# A helical minibinder on Umbelopsis Abitram

The surface that the binder covers on protein Abitram from Umbelopsis is assembled from helices, strands and connecting loops, with aromatic, aliphatic and charged side chains lying close together. The binder is a 70-residue chain of three helices. All structures and binding outcomes described here are computed, not measured.

Target sequence: MDQLLDKEVLSKSAAVEELYDLDHWAKETAHWNQGIDIFLSRYFTIHYEPASHVYIRQPPNKLCILGLSKEHAAVKSTGNISCKFFYESKTKGQKVKPNTVICEVTVDDQTYPILATVYGEVAEVNPRLLEDPNLIRTHALDEGFLAIIRPKEEDSSKQLKGLVDQNEYDAIINQK

Starting binder sequence: SEEEEEKEFLLKFLEDTIEKIEKKLSKIDPEIALEIIEKLIDFVAKEAKDYSFISIIFKAARLYVSISSQ

Every edit is made in the binder. Each variant is built from and compared with the baseline, meaning the best design up to that point. The first baseline is the starting binder, which the calculation cannot place reliably on the target.

## Helix 3 and the binder's C-terminus

S66I ranks about level with the starting binder and is not kept. A small polar side chain in helix 3 becomes a branched hydrophobic one, but the binding mode stays uncertain, so no contacts can be assigned to either.

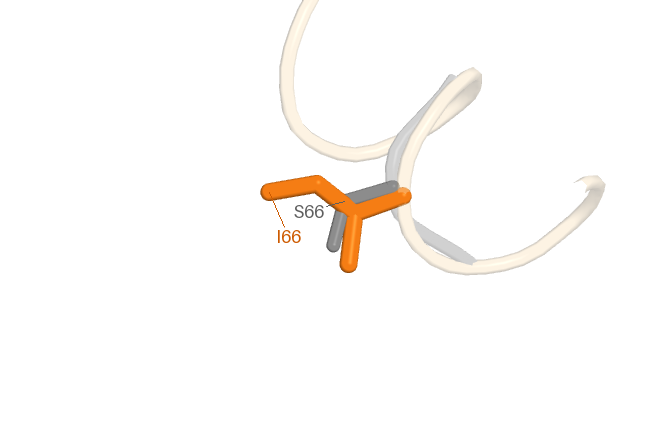
S66I, with the earlier binder overlaid on the new pose and no target residue near enough to draw; close-ups show old side chains in gray, new ones in orange and target residues in blue. These views use one predicted model apiece and draw its polar contacts as dashes; some don't hold up in repeat predictions, and the text doesn't count them.

I57D/L63N/S69T is disfavored by the calculation. Neither it nor the baseline has a dependable pose. Replacing two hydrophobic residues in helix 3 with short polar ones could weaken the helix or remove useful nonpolar surface, but no contacts are available to test this.

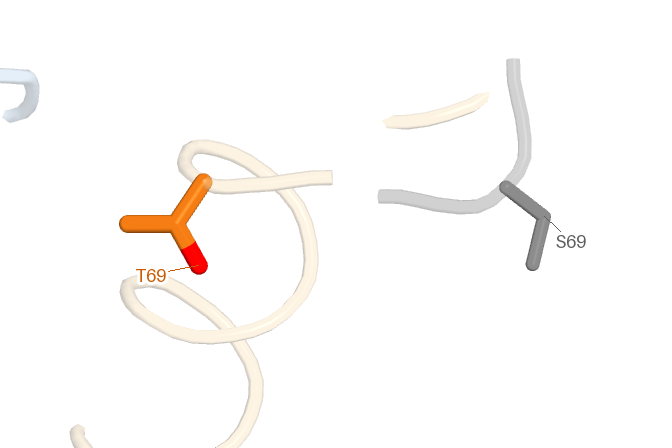
S69T, with the earlier binder overlaid on the new pose and no target residue within drawing range.

S69G leaves the ranking essentially unchanged. Removing this side chain near the end of helix 3 does not settle the binder's placement, and the starting sequence remains the baseline.

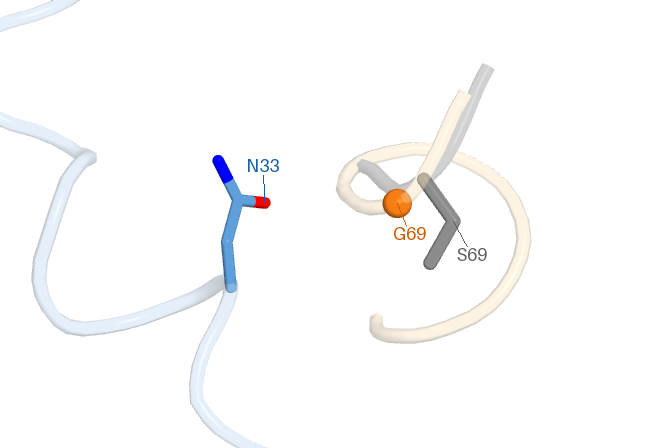
S69G near target N33, with the earlier binder overlaid on the new pose.

## Helices 1 and 2

E38D/A45V/S69N is predicted to bind far more tightly and becomes the baseline. A defined pose now emerges. In helix 2, binder D38 forms a salt bridge with target R42 and hydrogen bonds with target Y43, including a backbone one. Binder V45 nestles against target Y43, F44, P59 and P60, a ring-lined patch well suited to a compact hydrophobic group. Binder N69 only grazes target H31 and W32. The contacts point to the helix 2 edits, although none of the three is tested alone.

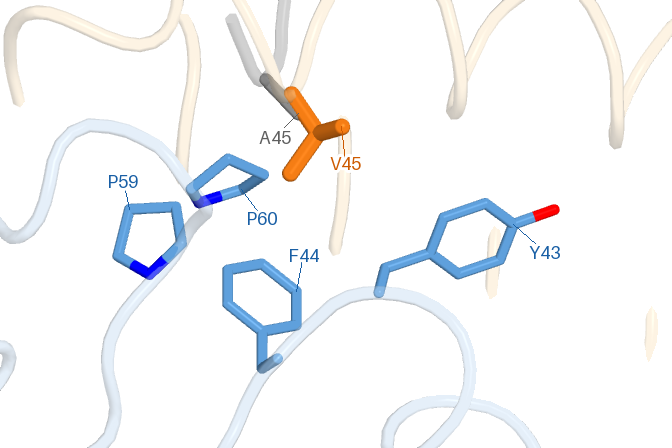
A45V among target Y43, F44, P59 and P60.

D42S is strongly favored by the calculation and is carried forward. Both aspartate and serine at this helix 2 position rest against target Y43, while binder K49, in the loop, gains a backbone hydrogen bond with target R150. Removing a charge beside an aromatic ring may lower the cost of shedding water, but the contacts only partly explain so large a gain.

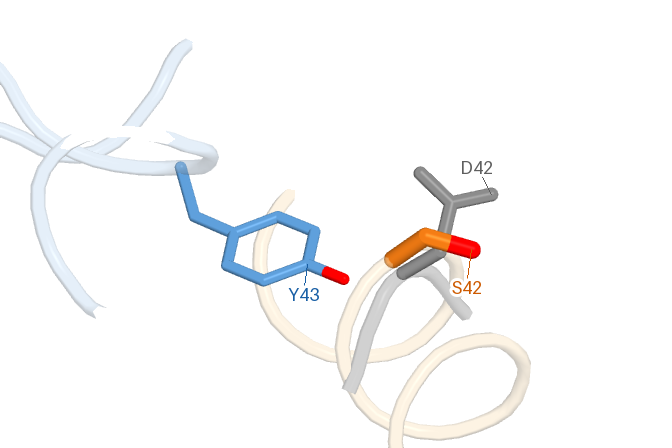
D42S beside target Y43.

E8K ranks worse than this baseline. Neither side chain at this helix 1 position touches the target consistently, though the pose moves. The charge reversal may act indirectly, since glutamate near a helix's N-terminus generally stabilizes it better than lysine does.

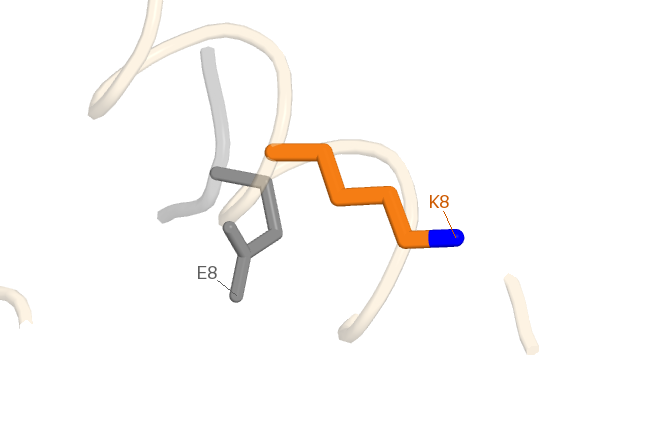
E8K, with the earlier binder overlaid on the new pose and no target residue close enough to show.

## The binder's loop and the surrounding helices

A48E/A61E/R62Y is predicted to be highly damaging, and the pose becomes unreliable. In the baseline, binder A48 in the loop makes a backbone hydrogen bond with target N61. In helix 3, binder A61 lies against target F39 and L40, while binder R62 contacts target I36 and H139 and pairs with target D142. The edits would bring a charge to a hydrophobic patch and remove a salt bridge, either of which could contribute.

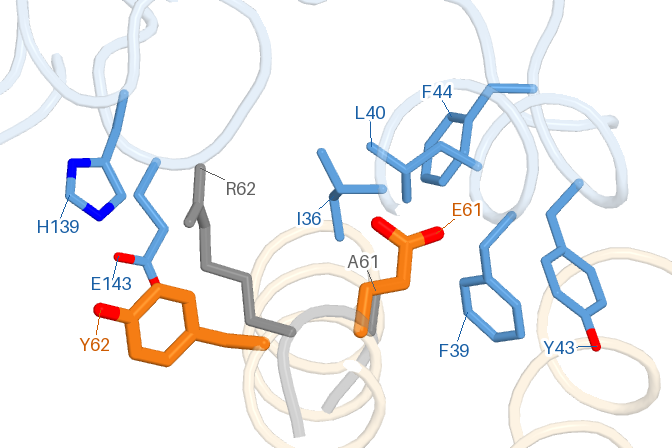
R62Y and A61E overlaid on the earlier pose, near target I36, F39, L40, Y43, F44, H139 and E143.

With F13Y, the ranking is about the same, and the baseline stands. The pose shifts, but neither ring holds a steady contact with the target, consistent with the added hydroxyl in helix 1 being tolerated.

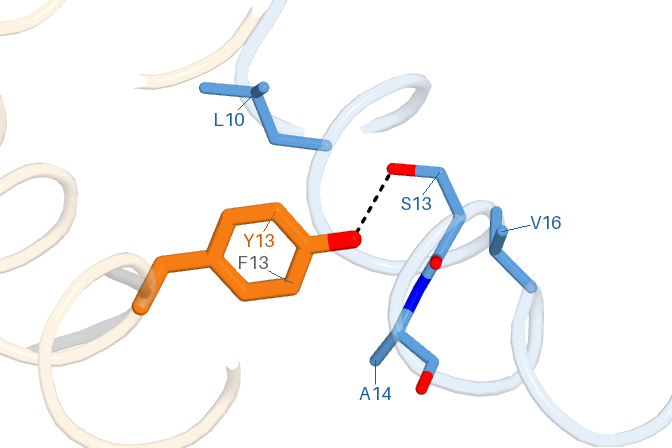
F13Y near target L10, S13, A14 and V16, with the earlier binder overlaid on the new pose.

A48G/D50E/I54W ranks far worse. Binder I54 in helix 3 sits among target L63, I65, F145 and I148, and tryptophan keeps these partners while also reaching target F44 and P59. However, the binder moves: D38 loses its backbone bond to target Y43, S42 leaves that residue, and V45 leaves target F44. Binder G48 only brushes target N61, although K49 gains a backbone bond there. Binder E50 escapes the like charge of target E124 that lay near D50, but merely skims target L63 and R150. An oversized ring or a more flexible loop may be displacing helix 2.

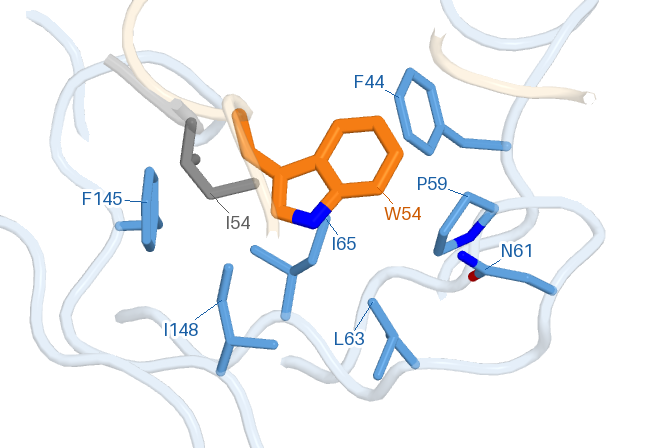
I54W among target F44, P59, N61, L63, I65, F145 and I148, with the earlier binder overlaid on the new pose.

## Around the target's F39–Y43 helix

F13Y/F43Q/Y64E is predicted to be advantageous and becomes the baseline. Binder positions 13 and 43 make no steady target contact before or after. In helix 3, binder Y64 lay against target F39 and hydrogen-bonded to target R42. Glutamate retains the F39 contact, forms a salt bridge with R42, and both touches and hydrogen-bonds to target Y43.

As the pose adjusts, binder D38 trades its backbone bond to target Y43 for close packing. Binder A48 reaches target P59 and binder V65 reaches target F39, while binder I41 and S42 lose target F39 and Y43, respectively. Charge pairing by E64 is a plausible source of the gain. F13Y alone was neutral, but a contribution from F43Q cannot be excluded.

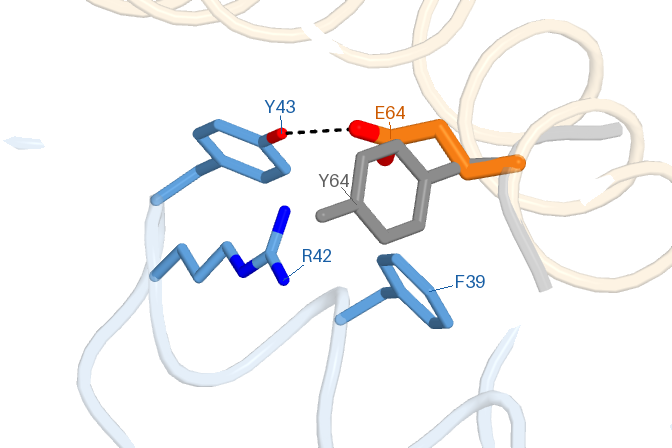
Y64E with target F39, R42 and Y43, the earlier binder overlaid on the new pose.

R62K is predicted to bind much more weakly. Lysine preserves the positive charge and the contact with target I36, but pairs with target E143 instead of D142 and loses target H139 as the pose shifts. This single edit suggests that charge alone is insufficient. Arginine's longer reach and flat guanidinium group probably let it engage H139 and D142 together.

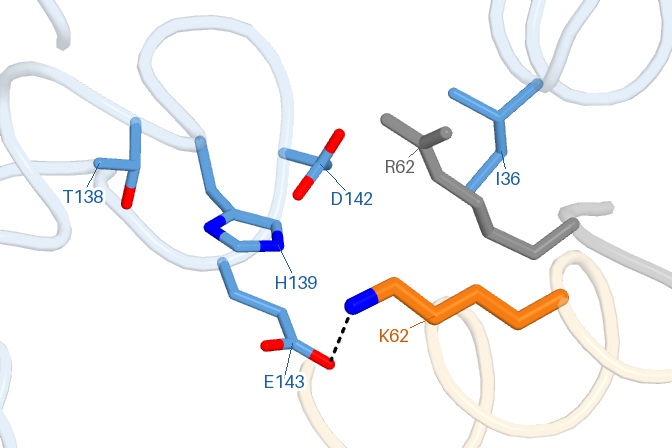
R62K with target I36, T138, H139, D142 and E143.

The calculation strongly disfavors I41E/V45A/S68V and no longer finds a trustworthy pose. In the baseline, binder I41 leans on target Y43, binder V45 occupies the adjoining ring-lined patch, and binder S68 meets target W32 and F39. Charging one hydrophobic residue and shortening its neighbor probably undermines helix 2's hold, although valine in helix 3 may also matter.

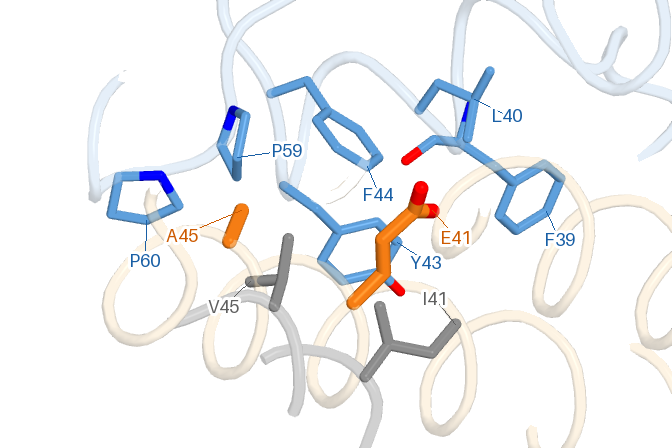
V45A and I41E overlaid on the earlier pose, near target F39, L40, Y43, F44, P59 and P60.

## Helix 2 and its neighbors

P30A/I36H/E47M, all in helix 2, ranks far below the baseline. Binder I36 contacts target L10, whereas the more polar histidine only grazes target S13. Binder A30 makes a faint new contact with target Y20, and position 47 exchanges a marginal contact with target N61 for methionine packing against target L4. The pose moves, bringing binder L10 to target M1 and binder A61 to target L40, but separating binder I54 from target I148. The new contacts apparently do not offset those lost.

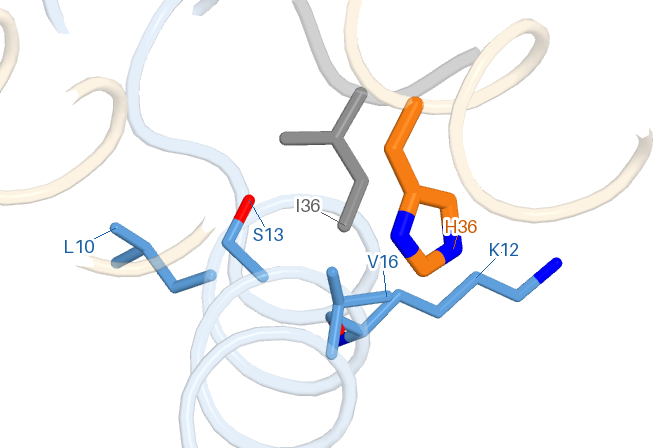
I36H near target L10, K12, S13 and V16.

K46Q/I54T/E64D is also heavily disfavored, leaving the binder's placement unresolved. Binder K46 had only fleeting contact with target P60 and N61, so the other edits are likelier causes. Threonine brings a hydroxyl to the nonpolar cluster of target I65, F145 and I148, and aspartate shortens the acid that reached target R42 and Y43.

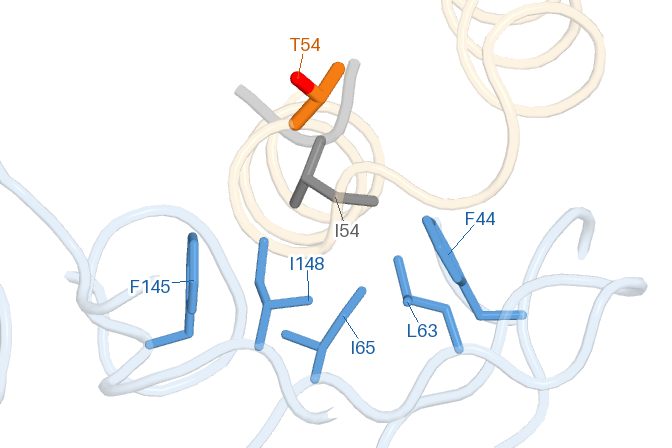
I54T overlaid on the earlier pose, near target F44, L63, I65, F145 and I148.

For L40F/A48V/E64D, predicted binding is much weaker. Binder position 40 stays out of steady contact, and binder V48 preserves alanine's interactions with target P59 and N61. Binder D64 still touches target F39 but loses both R42 and Y43, suggesting that it is too short. The pose also shifts: binder D38, V45 and V65 lose packing with target Y43, P59 and F39, respectively, despite new contacts with target W32 and F39 elsewhere. E64D is the likeliest cause, though it is never tested alone.

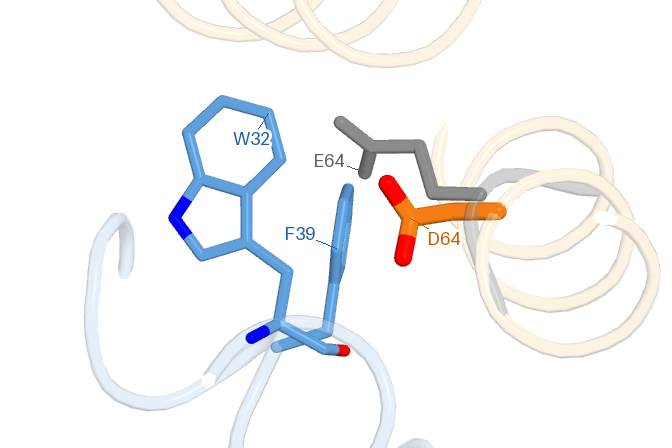
E64D near target W32 and F39, with the earlier binder overlaid on the new pose.

P30K is predicted to be tolerated, ranking about level with the baseline, and is not adopted. Although the pose moves, neither residue at the start of helix 2 engages the target steadily.

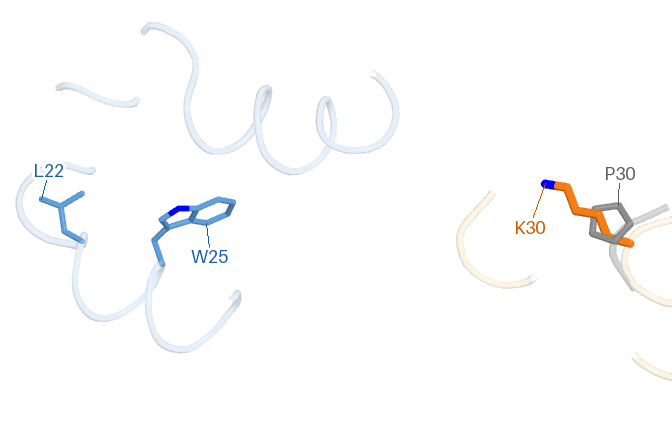
P30K near target L22 and W25.

F9R/I36V/V45A is predicted to be very damaging. Binder position 9 has no steady target contact in either form, and position 36 moves from target L10 to V9. Binder A45 loses target F44 and only skims Y43, P59, P60 and N61. Binder I54 again loses target I148, while binder L10, Y13 and A61 pick up target M1, L5 and I36, respectively. Alanine appears too small for the patch that valine occupies, although the companion edits may share responsibility.

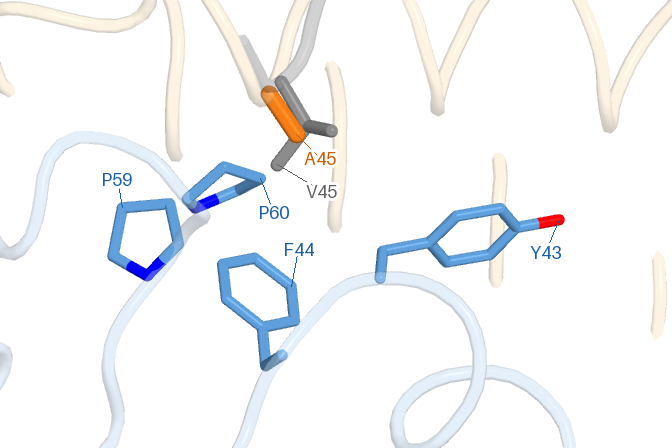
V45A among target Y43, F44, P59 and P60.

A48Y/I57F/S68Y ranks far worse, and a reliable pose is lost. Each edit puts an aromatic ring where a smaller side chain already meets the target: binder A48 at target P59, binder I57 at target F44, and binder S68 at target W32 and F39. Crowding is a reasonable inference, but it cannot be traced to one site.

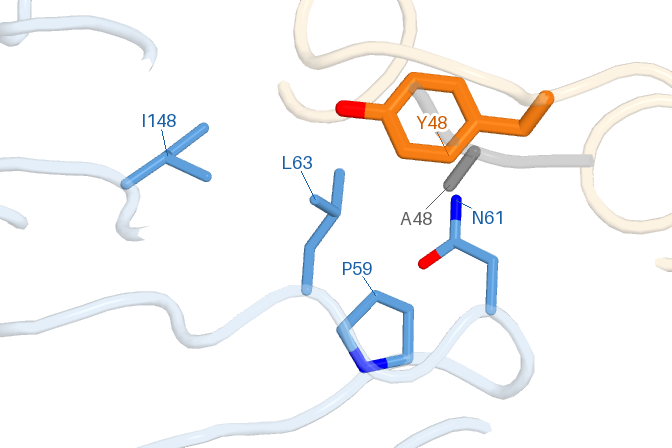
A48Y overlaid on the earlier pose, near target P59, N61, L63 and I148.

## The resulting interface

The best design overall is the baseline established by F13Y/F43Q/Y64E, which also carries E38D/A45V/S69N and D42S. It ranks far better than the starting binder, and its interface is predicted with confidence.

Final binder sequence: SEEEEEKEFLLKYLEDTIEKIEKKLSKIDPEIALEIIDKLISQVVKEAKDYSFISIIFKAARLEVSISNQ

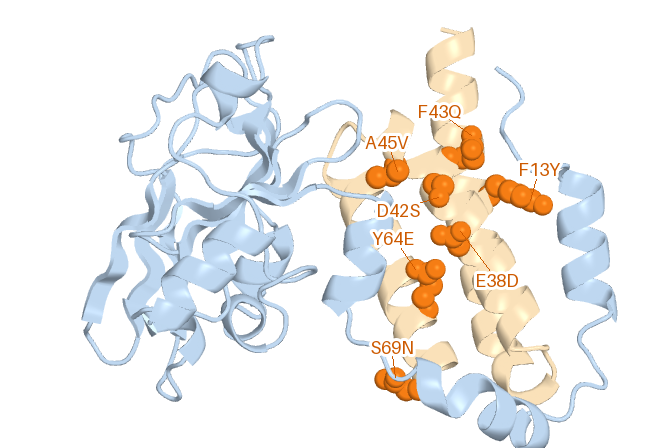
The final complex, with the target in pale blue, the binder in pale orange and side chains that differ from the start as orange spheres.

The predictions favor a binder that uses helices 2 and 3 to cover the target's hydrophobic patches with medium-sized side chains. Binder V45 fits against target Y43, F44, P59 and P60, supported by binder I41 and I57, while binder I54 meets target I65, F145 and I148. Binder Y51 and F58 add aromatic contacts around target F145, although neither is varied.

The favored charges have specific reach: binder D38 and E64 pair with target R42 and hydrogen-bond to target Y43, and binder R62 pairs with target D142. Serine is preferred to aspartate at binder position 42, and the loop contributes backbone hydrogen bonds with target N61 and R150.

The predictions argue against lysine at binder position 62 and, away from the interface, at position 8. Less directly, because the evidence comes from combined edits, they discourage shortening binder V45 or E64, making binder I41, I54 or A61 polar, and placing bulky rings at binder positions 48, 54, 57 and 68.